The target is a lipocalin family protein from Tenacibaculum.

Target sequence: MKKIFLLLTVTLCSISCSPINDELPKEKEDINPTEDIILGTWKLSQQNGQAITDTCEKKDTYTFKEDGSYTIDDYSNQTGTCIKDEKNSYKGYWLNNNNNTYNLKKHGFTGPGADLNIEFSDNKQELTFSNNKLTYKKQ

Starting minibinder sequence: QQQQDDREERRGLRSAMFAANDGDFDTAEKYLAYLEKNPTDEQSRRLIASSREMIEKHYKKYYN

The predicted pose of the binder on its target:
Amino acid sequence: MKKIFLLLTVTLCSISCSPINDELPKEKEDINPTEDIILGTWKLSQQNGQAITDTCEKKDTYTFKEDGSYTIDDYSNQTGTCIKDEKNSYKGYWLNNNNNTYNLKKHGFTGPGADLNIEFSDNKQELTFSNNKLTYKKQ
Amino acid sequence: QQQQDDREERRGLRSAMFAANDGDFDTAEKYLAYLEKNPTDEQSRRLIASSREMIEKHYKKYYN
């Protein structure tokens, strides 16, 4: 009985998904966050409340756009010159969950995304990711 | 080189979360295992443990 239940669940899903599935793989383009506090460009400024002094590290950037996209542009000086670190730079889609968390999905990823707790300063000029205590300053 | 180790730790925590979000738990484990052997301080050890717990809950919830 319980094993057959799983098979029936799969069957029901396939029937109900076919006719109206226009809304989906495309990342909630129907939600256009035109007035969100997160919009704009934010550069790394602090770790765990302590100022970061490395000039290359401070170039690390989040950009959140009105079309629901974001980018992460990270930098490295391991080659002797501060250049964009392509393997740690990427893009994707963001959504405000309206509960002090944001969902960030990497481009090309179809899973649920990462729900990240983001805290804004009182003047809205800093944001902090609670999971790694990195603070970014609005540009 | 303390600044470089701190930077790699912060990026490692982010990388582990996004790898797990992609369903690549082998890569997420690689980052977590490295960070757990090399915490920069006590606070960092707690953040790493918290990140492991979040990744394990994410796995159970979405990827069984």

All structures and changes in binding described here were computed, not measured.

The first variant carried F18->S in binder helix 1. The starting design, which served as the baseline, could not be placed reliably on the target, so F18 had no assignable partners. Predicted affinity stayed about level. The variant's binding position was also unresolved, and the baseline was kept.

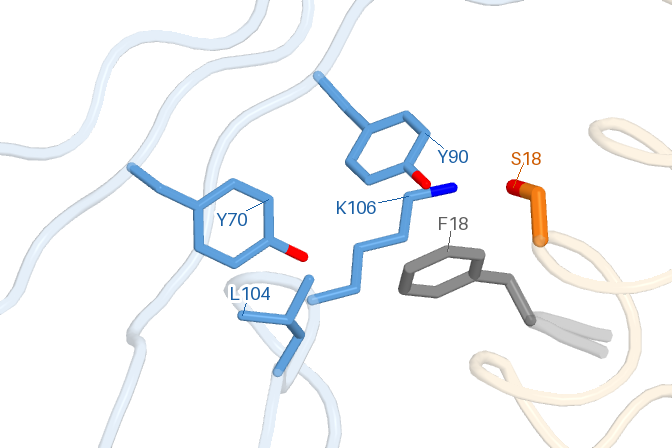
F18->S, with the old side chain in gray, the new one in orange and target residues Y70, Y90, L104 and K106 in blue. Each close-up shows one of several predicted models, with close polar atoms joined by dashes; the discussion ignores those that don't recur across predictions.

F18->S was then paired with N21->M, a turn further along helix 1, where the old contacts were equally unknown. Predicted affinity rose sharply, and both swaps entered the baseline. The binder now had a defined position, with S18 hydrogen-bonding to target K106 and M21 resting against target L104, K106 and A114. Methionine probably supplied a flexible, nonpolar anchor for this patch. It made the difference in the presence of S18, though whether it needed the serine was not tested.

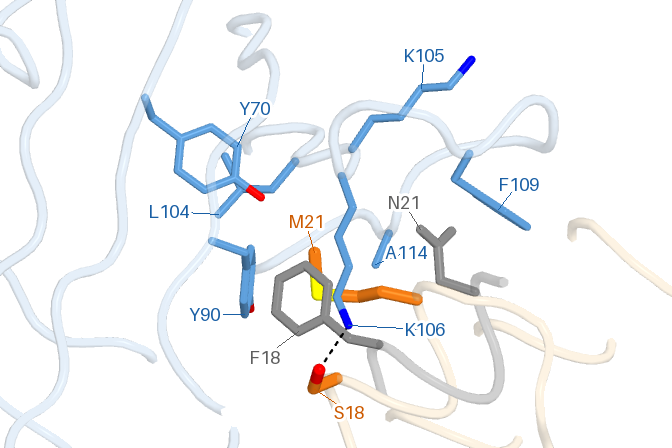
N21->M and F18->S with target L104, K106, F109 and A114.

In helix 3, S50->E was combined with M54->E. Binder S50 had grazed target S130 and N131, and M54 had lain against N131. The pair lowered predicted affinity and was dropped. E50 formed a salt bridge with target K133 and E54 still met N131, but among other shifts, binder S51 lost its hydrogen bond to the N131 backbone and binder L47 left target Q47. The salt bridge may not have repaid those losses and the cost of partly burying two charges.

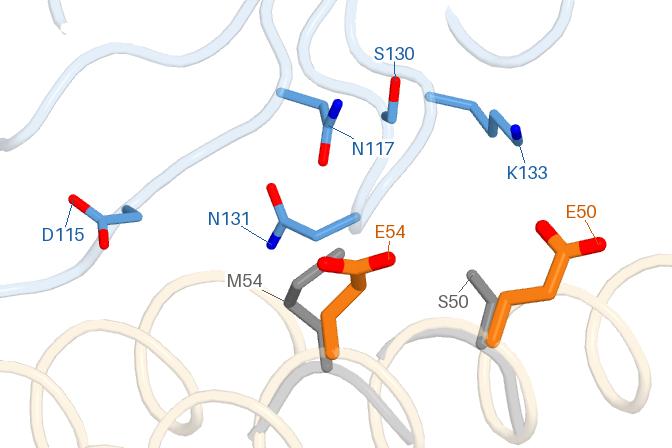
M54->E and S50->E with target S130, N131 and K133.

Another variant joined Q3->H with M21->K, both in helix 1. Q3 had hydrogen-bonded to target T53, while M21 had covered target L104, K106 and A114. Predicted affinity fell steeply, leaving the baseline in place. The binder no longer settled in a reliable position. A lysine would plausibly be unwelcome beside the nonpolar L104 and positive K106, although its effect was not separated from that of the histidine.

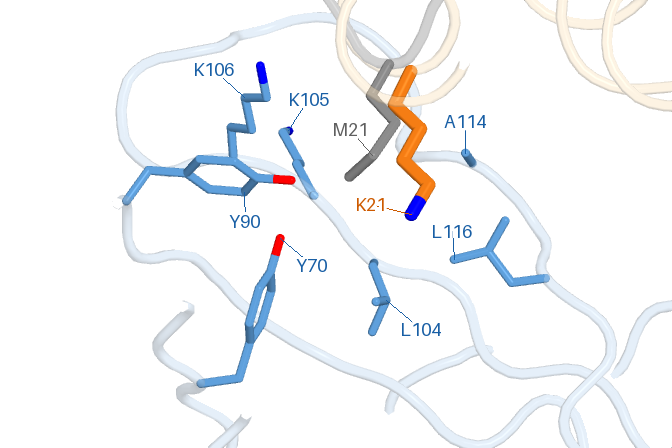
M21->K, laid onto the baseline's pose, with target L104, K106, A114 and L116.

On its own, Q3->E replaced the glutamine bonded to target T53 with an acid of similar size. Predicted affinity rose, and E3 was carried forward. The contacts did not explain this, since the glutamate sat near target E57, a like charge that would ordinarily repel it.

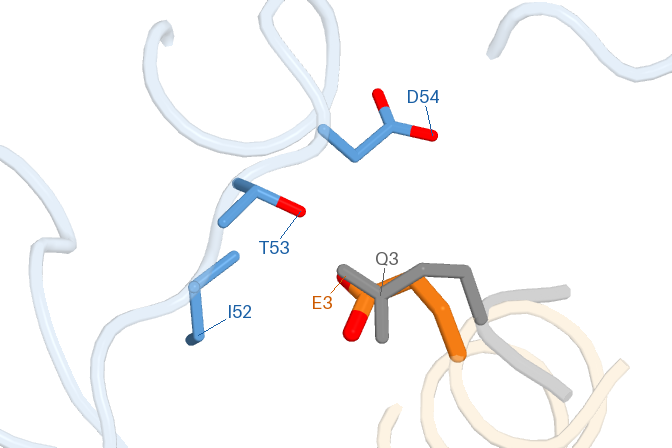
Q3->E with target I52, T53 and D54.

R11->N and S15->V were made together in helix 1. R11 had no consistent partner, and S15 only brushed target N88. A large fall in predicted affinity followed, and neither swap was kept. Both new residues made slight contact with N88, and binder R14 gained a salt bridge to target E57, none of which accounted for the loss. Asparagine and valine are both poor helix formers, so helix 1 may have become less stable.

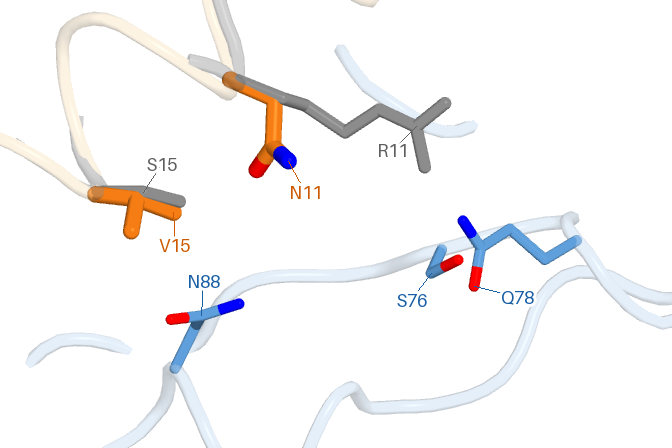
R11->N and S15->V with target S76, Q78 and N88.

S50->Q and S51->L changed neighbouring helix 3 serines, each of which had hydrogen-bonded to the backbone of target N131. Predicted affinity fell far below the baseline, which was retained. No dependable placement emerged for this variant. Small hydroxyl side chains probably let the helix approach this target loop closely, whereas bulkier ones would hold it off, but either swap could have been responsible.

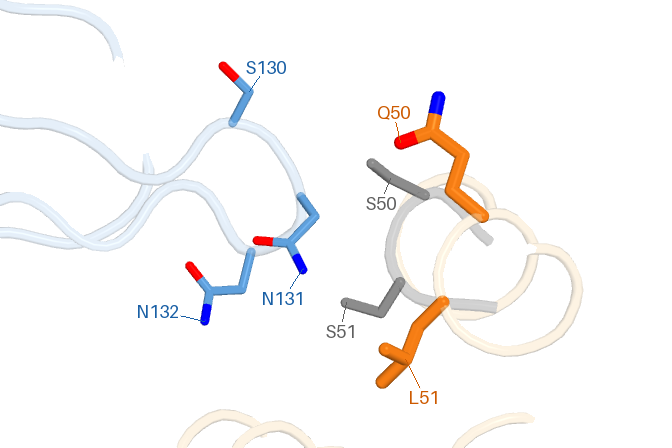
S50->Q and S51->L with target S130, N131 and N132.

S15->V was also tried with K61->Q in helix 3. S15 had lightly touched target N88, and K61 had formed a salt bridge with target D115. The result was a steep fall in predicted affinity, so the variant was set aside. V15 still only skimmed N88, and Q61 made a hydrogen bond to D115 in place of the salt bridge. Nearby, binder Y62 lost its bond to D115 and binder Y63 left target P112, though new contacts appeared with target D54, F109 and G113. Valine was common to two large losses and was therefore suspect, but the missing charge may also have mattered.

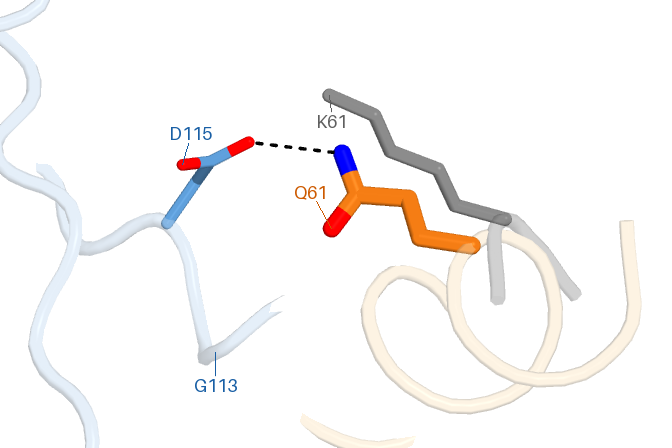
K61->Q with target G113 and D115.

M54->A trimmed the helix 3 methionine that had leaned on target N131. This raised predicted affinity, and the variant became the baseline. Alanine hardly reached N131, so the gain did not come from added contact at this position. A small residue that favors helices may have let helix 3 sit more comfortably beside the loop.

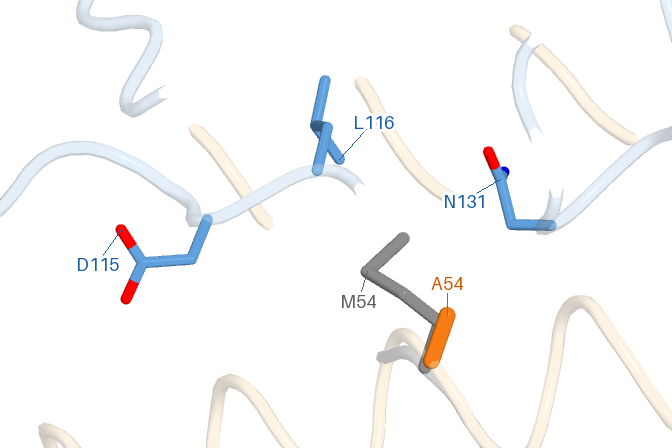
M54->A with target D115, L116 and N131.

In helix 1, M17->I altered the residue lying against target L116. Predicted affinity fell heavily, and M17 stayed. Isoleucine still met L116 and binder Q43 gained contact with target N48, but the backbone-to-backbone hydrogen bond between binder S51 and target N131 disappeared. Isoleucine branches close to the main chain, and that rigid bulk may have shifted how the binder was seated.

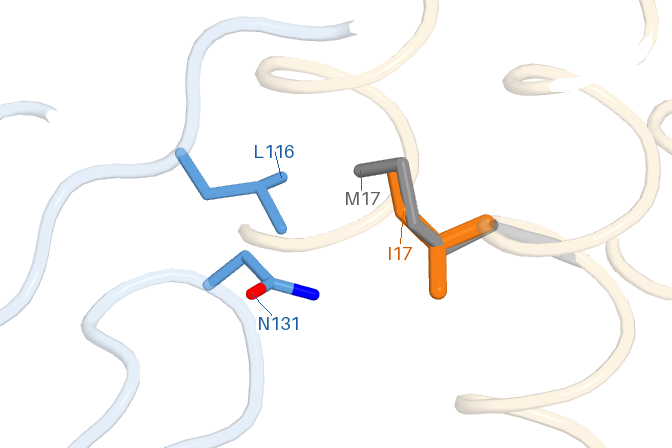
M17->I with target L116 and N131.

R10->F exchanged a helix 1 arginine that had stretched across target Q47, I52, E57 and L134 and formed a salt bridge with E57. The swap cut predicted affinity sharply and was rejected. Of those partners, phenylalanine kept only Q47, and binder Y62 moved from target D115 to F109. The ring evidently could not replace arginine's combination of long reach and positive charge.

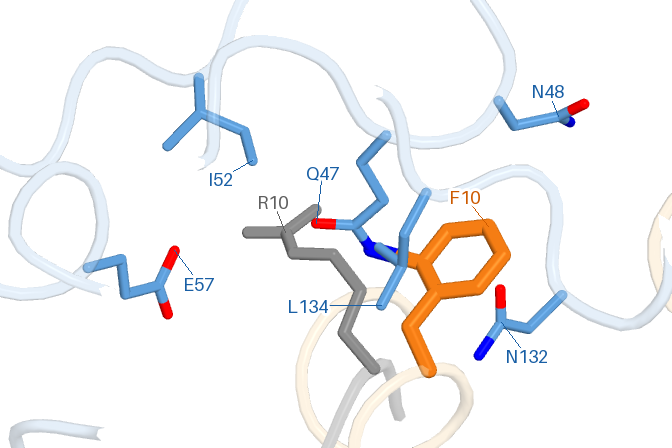
R10->F with target Q47, I52, E57 and L134.

M21->I was tested where the baseline's methionine contacted target L104 and K106. Predicted affinity fell a long way, so methionine was kept. Isoleucine touched target A114 instead of those residues. Nonpolar character alone seemed insufficient, and the patch probably called for a longer, unbranched chain.

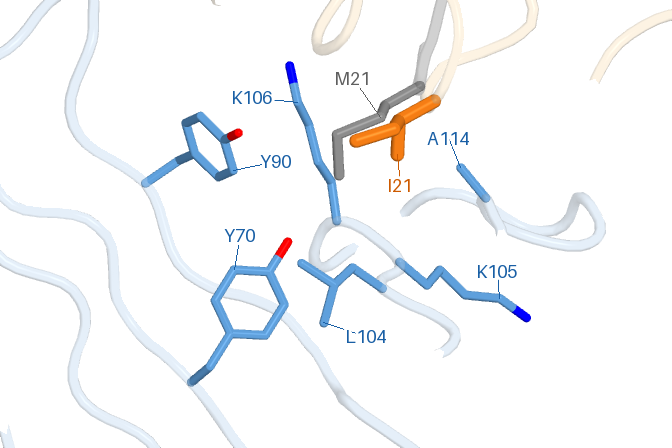
M21->I with target L104, K106 and A114.

Near the end of helix 3, Y63->L replaced a ring that had rested on target P112. Predicted affinity fell, and the baseline held. Leucine found no lasting partner, and the neighbouring binder Y62 gave up target D115 for F109. Aromatic rings stack well on proline, which may have helped hold this end of the helix in place.

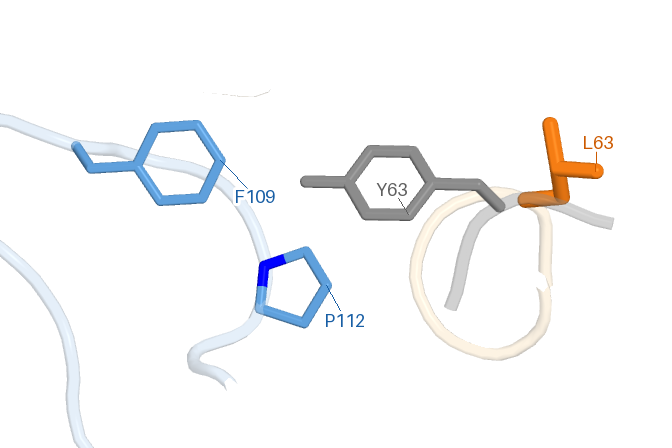
Y63->L with target F109 and P112.

Q43->R lengthened a helix 3 residue that had only just reached target N48. There was no appreciable change in predicted affinity, and Q43 remained. Arginine made a hydrogen bond to target Q50, but such a bond at the rim probably offered little over bonding to water.

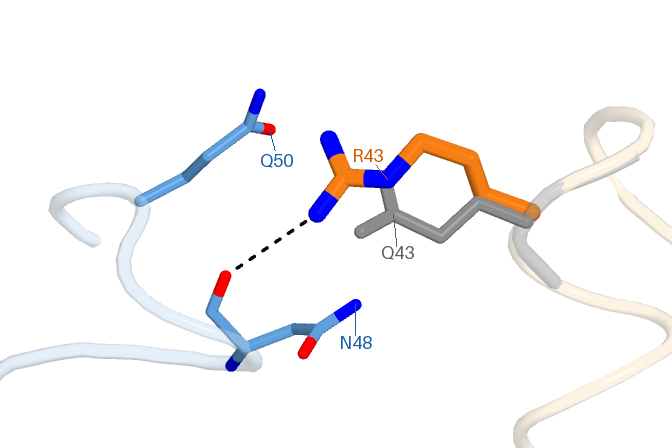
Q43->R with target N48 and Q50.

E3->N removed the binder's negative charge near target E57. Predicted affinity held steady, so the baseline kept E3. Asparagine grazed target T53, while binder R7 traded its salt bridge with target D54 for a hydrogen bond to the backbone of target Y75. Since a neutral residue did about as well, charge was unlikely to be the source of glutamate's advantage over glutamine.

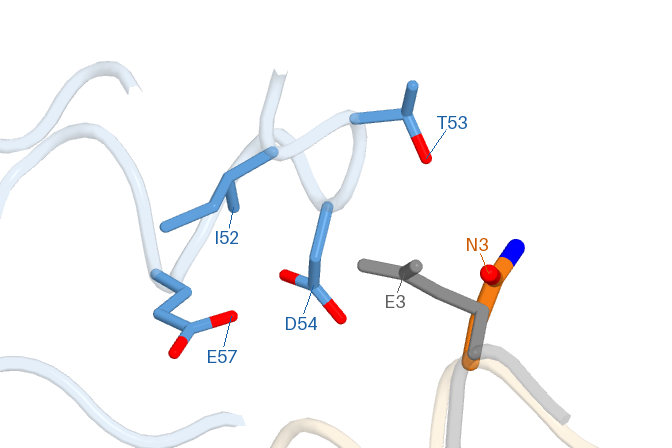
E3->N with target T53, D54 and E57.

R7->K changed a helix 1 arginine that had formed a salt bridge with target D54, contacted E57 and hydrogen-bonded to N77. The variant roughly matched the baseline in predicted affinity and was not adopted. Lysine preserved all of these interactions, suggesting that either long, positive side chain could serve.

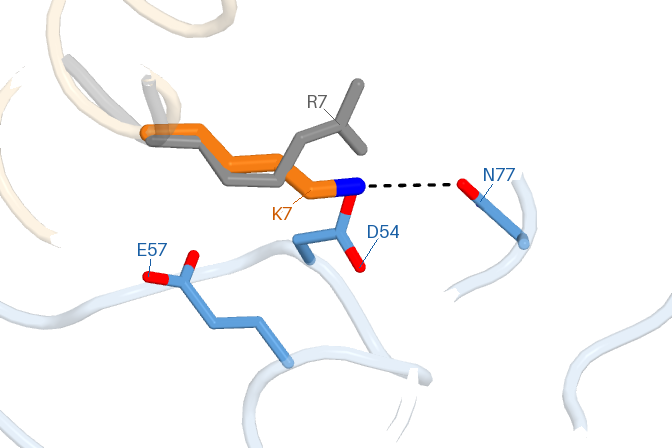
R7->K with target D54, E57 and N77.

The best design overall carried Q3->E, F18->S, N21->M and M54->A. Its predicted affinity was far above that of the start, and its interface was modelled with confidence.

Final sequence: QQEQDDREERRGLRSAMSAAMDGDFDTAEKYLAYLEKNPTDEQSRRLIASSREAIEKHYKKYYN

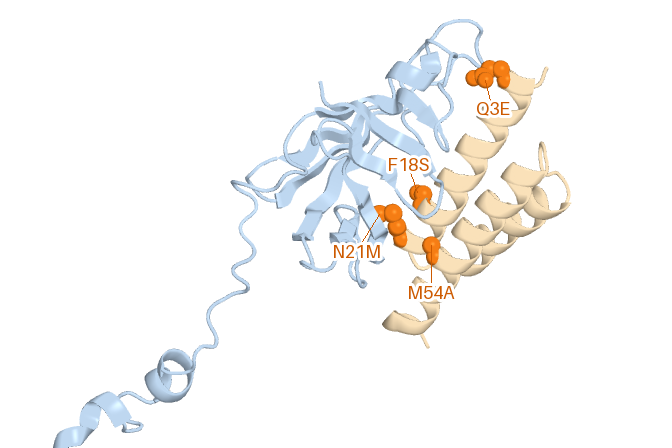
The whole final complex, with the target in pale blue, the binder in pale orange and the side chains that differ from the start as orange spheres.

On binder helix 1, the predictions favored flexible methionines at 17 and 21, against target L116 and the L104/K106 patch, with binder S18 and D22 giving K106 polar partners. They also favored long, positive side chains facing the target's acids: arginine or lysine at 7 for D54, and arginine at 10 for E57. Binder R14 bridged target E57, D60 and D74 in the model, though it and D22 were never varied.

On helix 3, the predictions favored small residues beside the target's N131 loop, namely alanine at 54 and serines at 50 and 51, along with lysine at 61 for target D115 and tyrosine at 63 for target P112. Support for the serines and lysine came only from paired swaps. The clearest things to avoid were isoleucine at 17 or 21, phenylalanine at 10 and leucine at 63. Lysine at 21, valine at 15 and larger residues at 50 and 51 were also disfavored, with less certainty.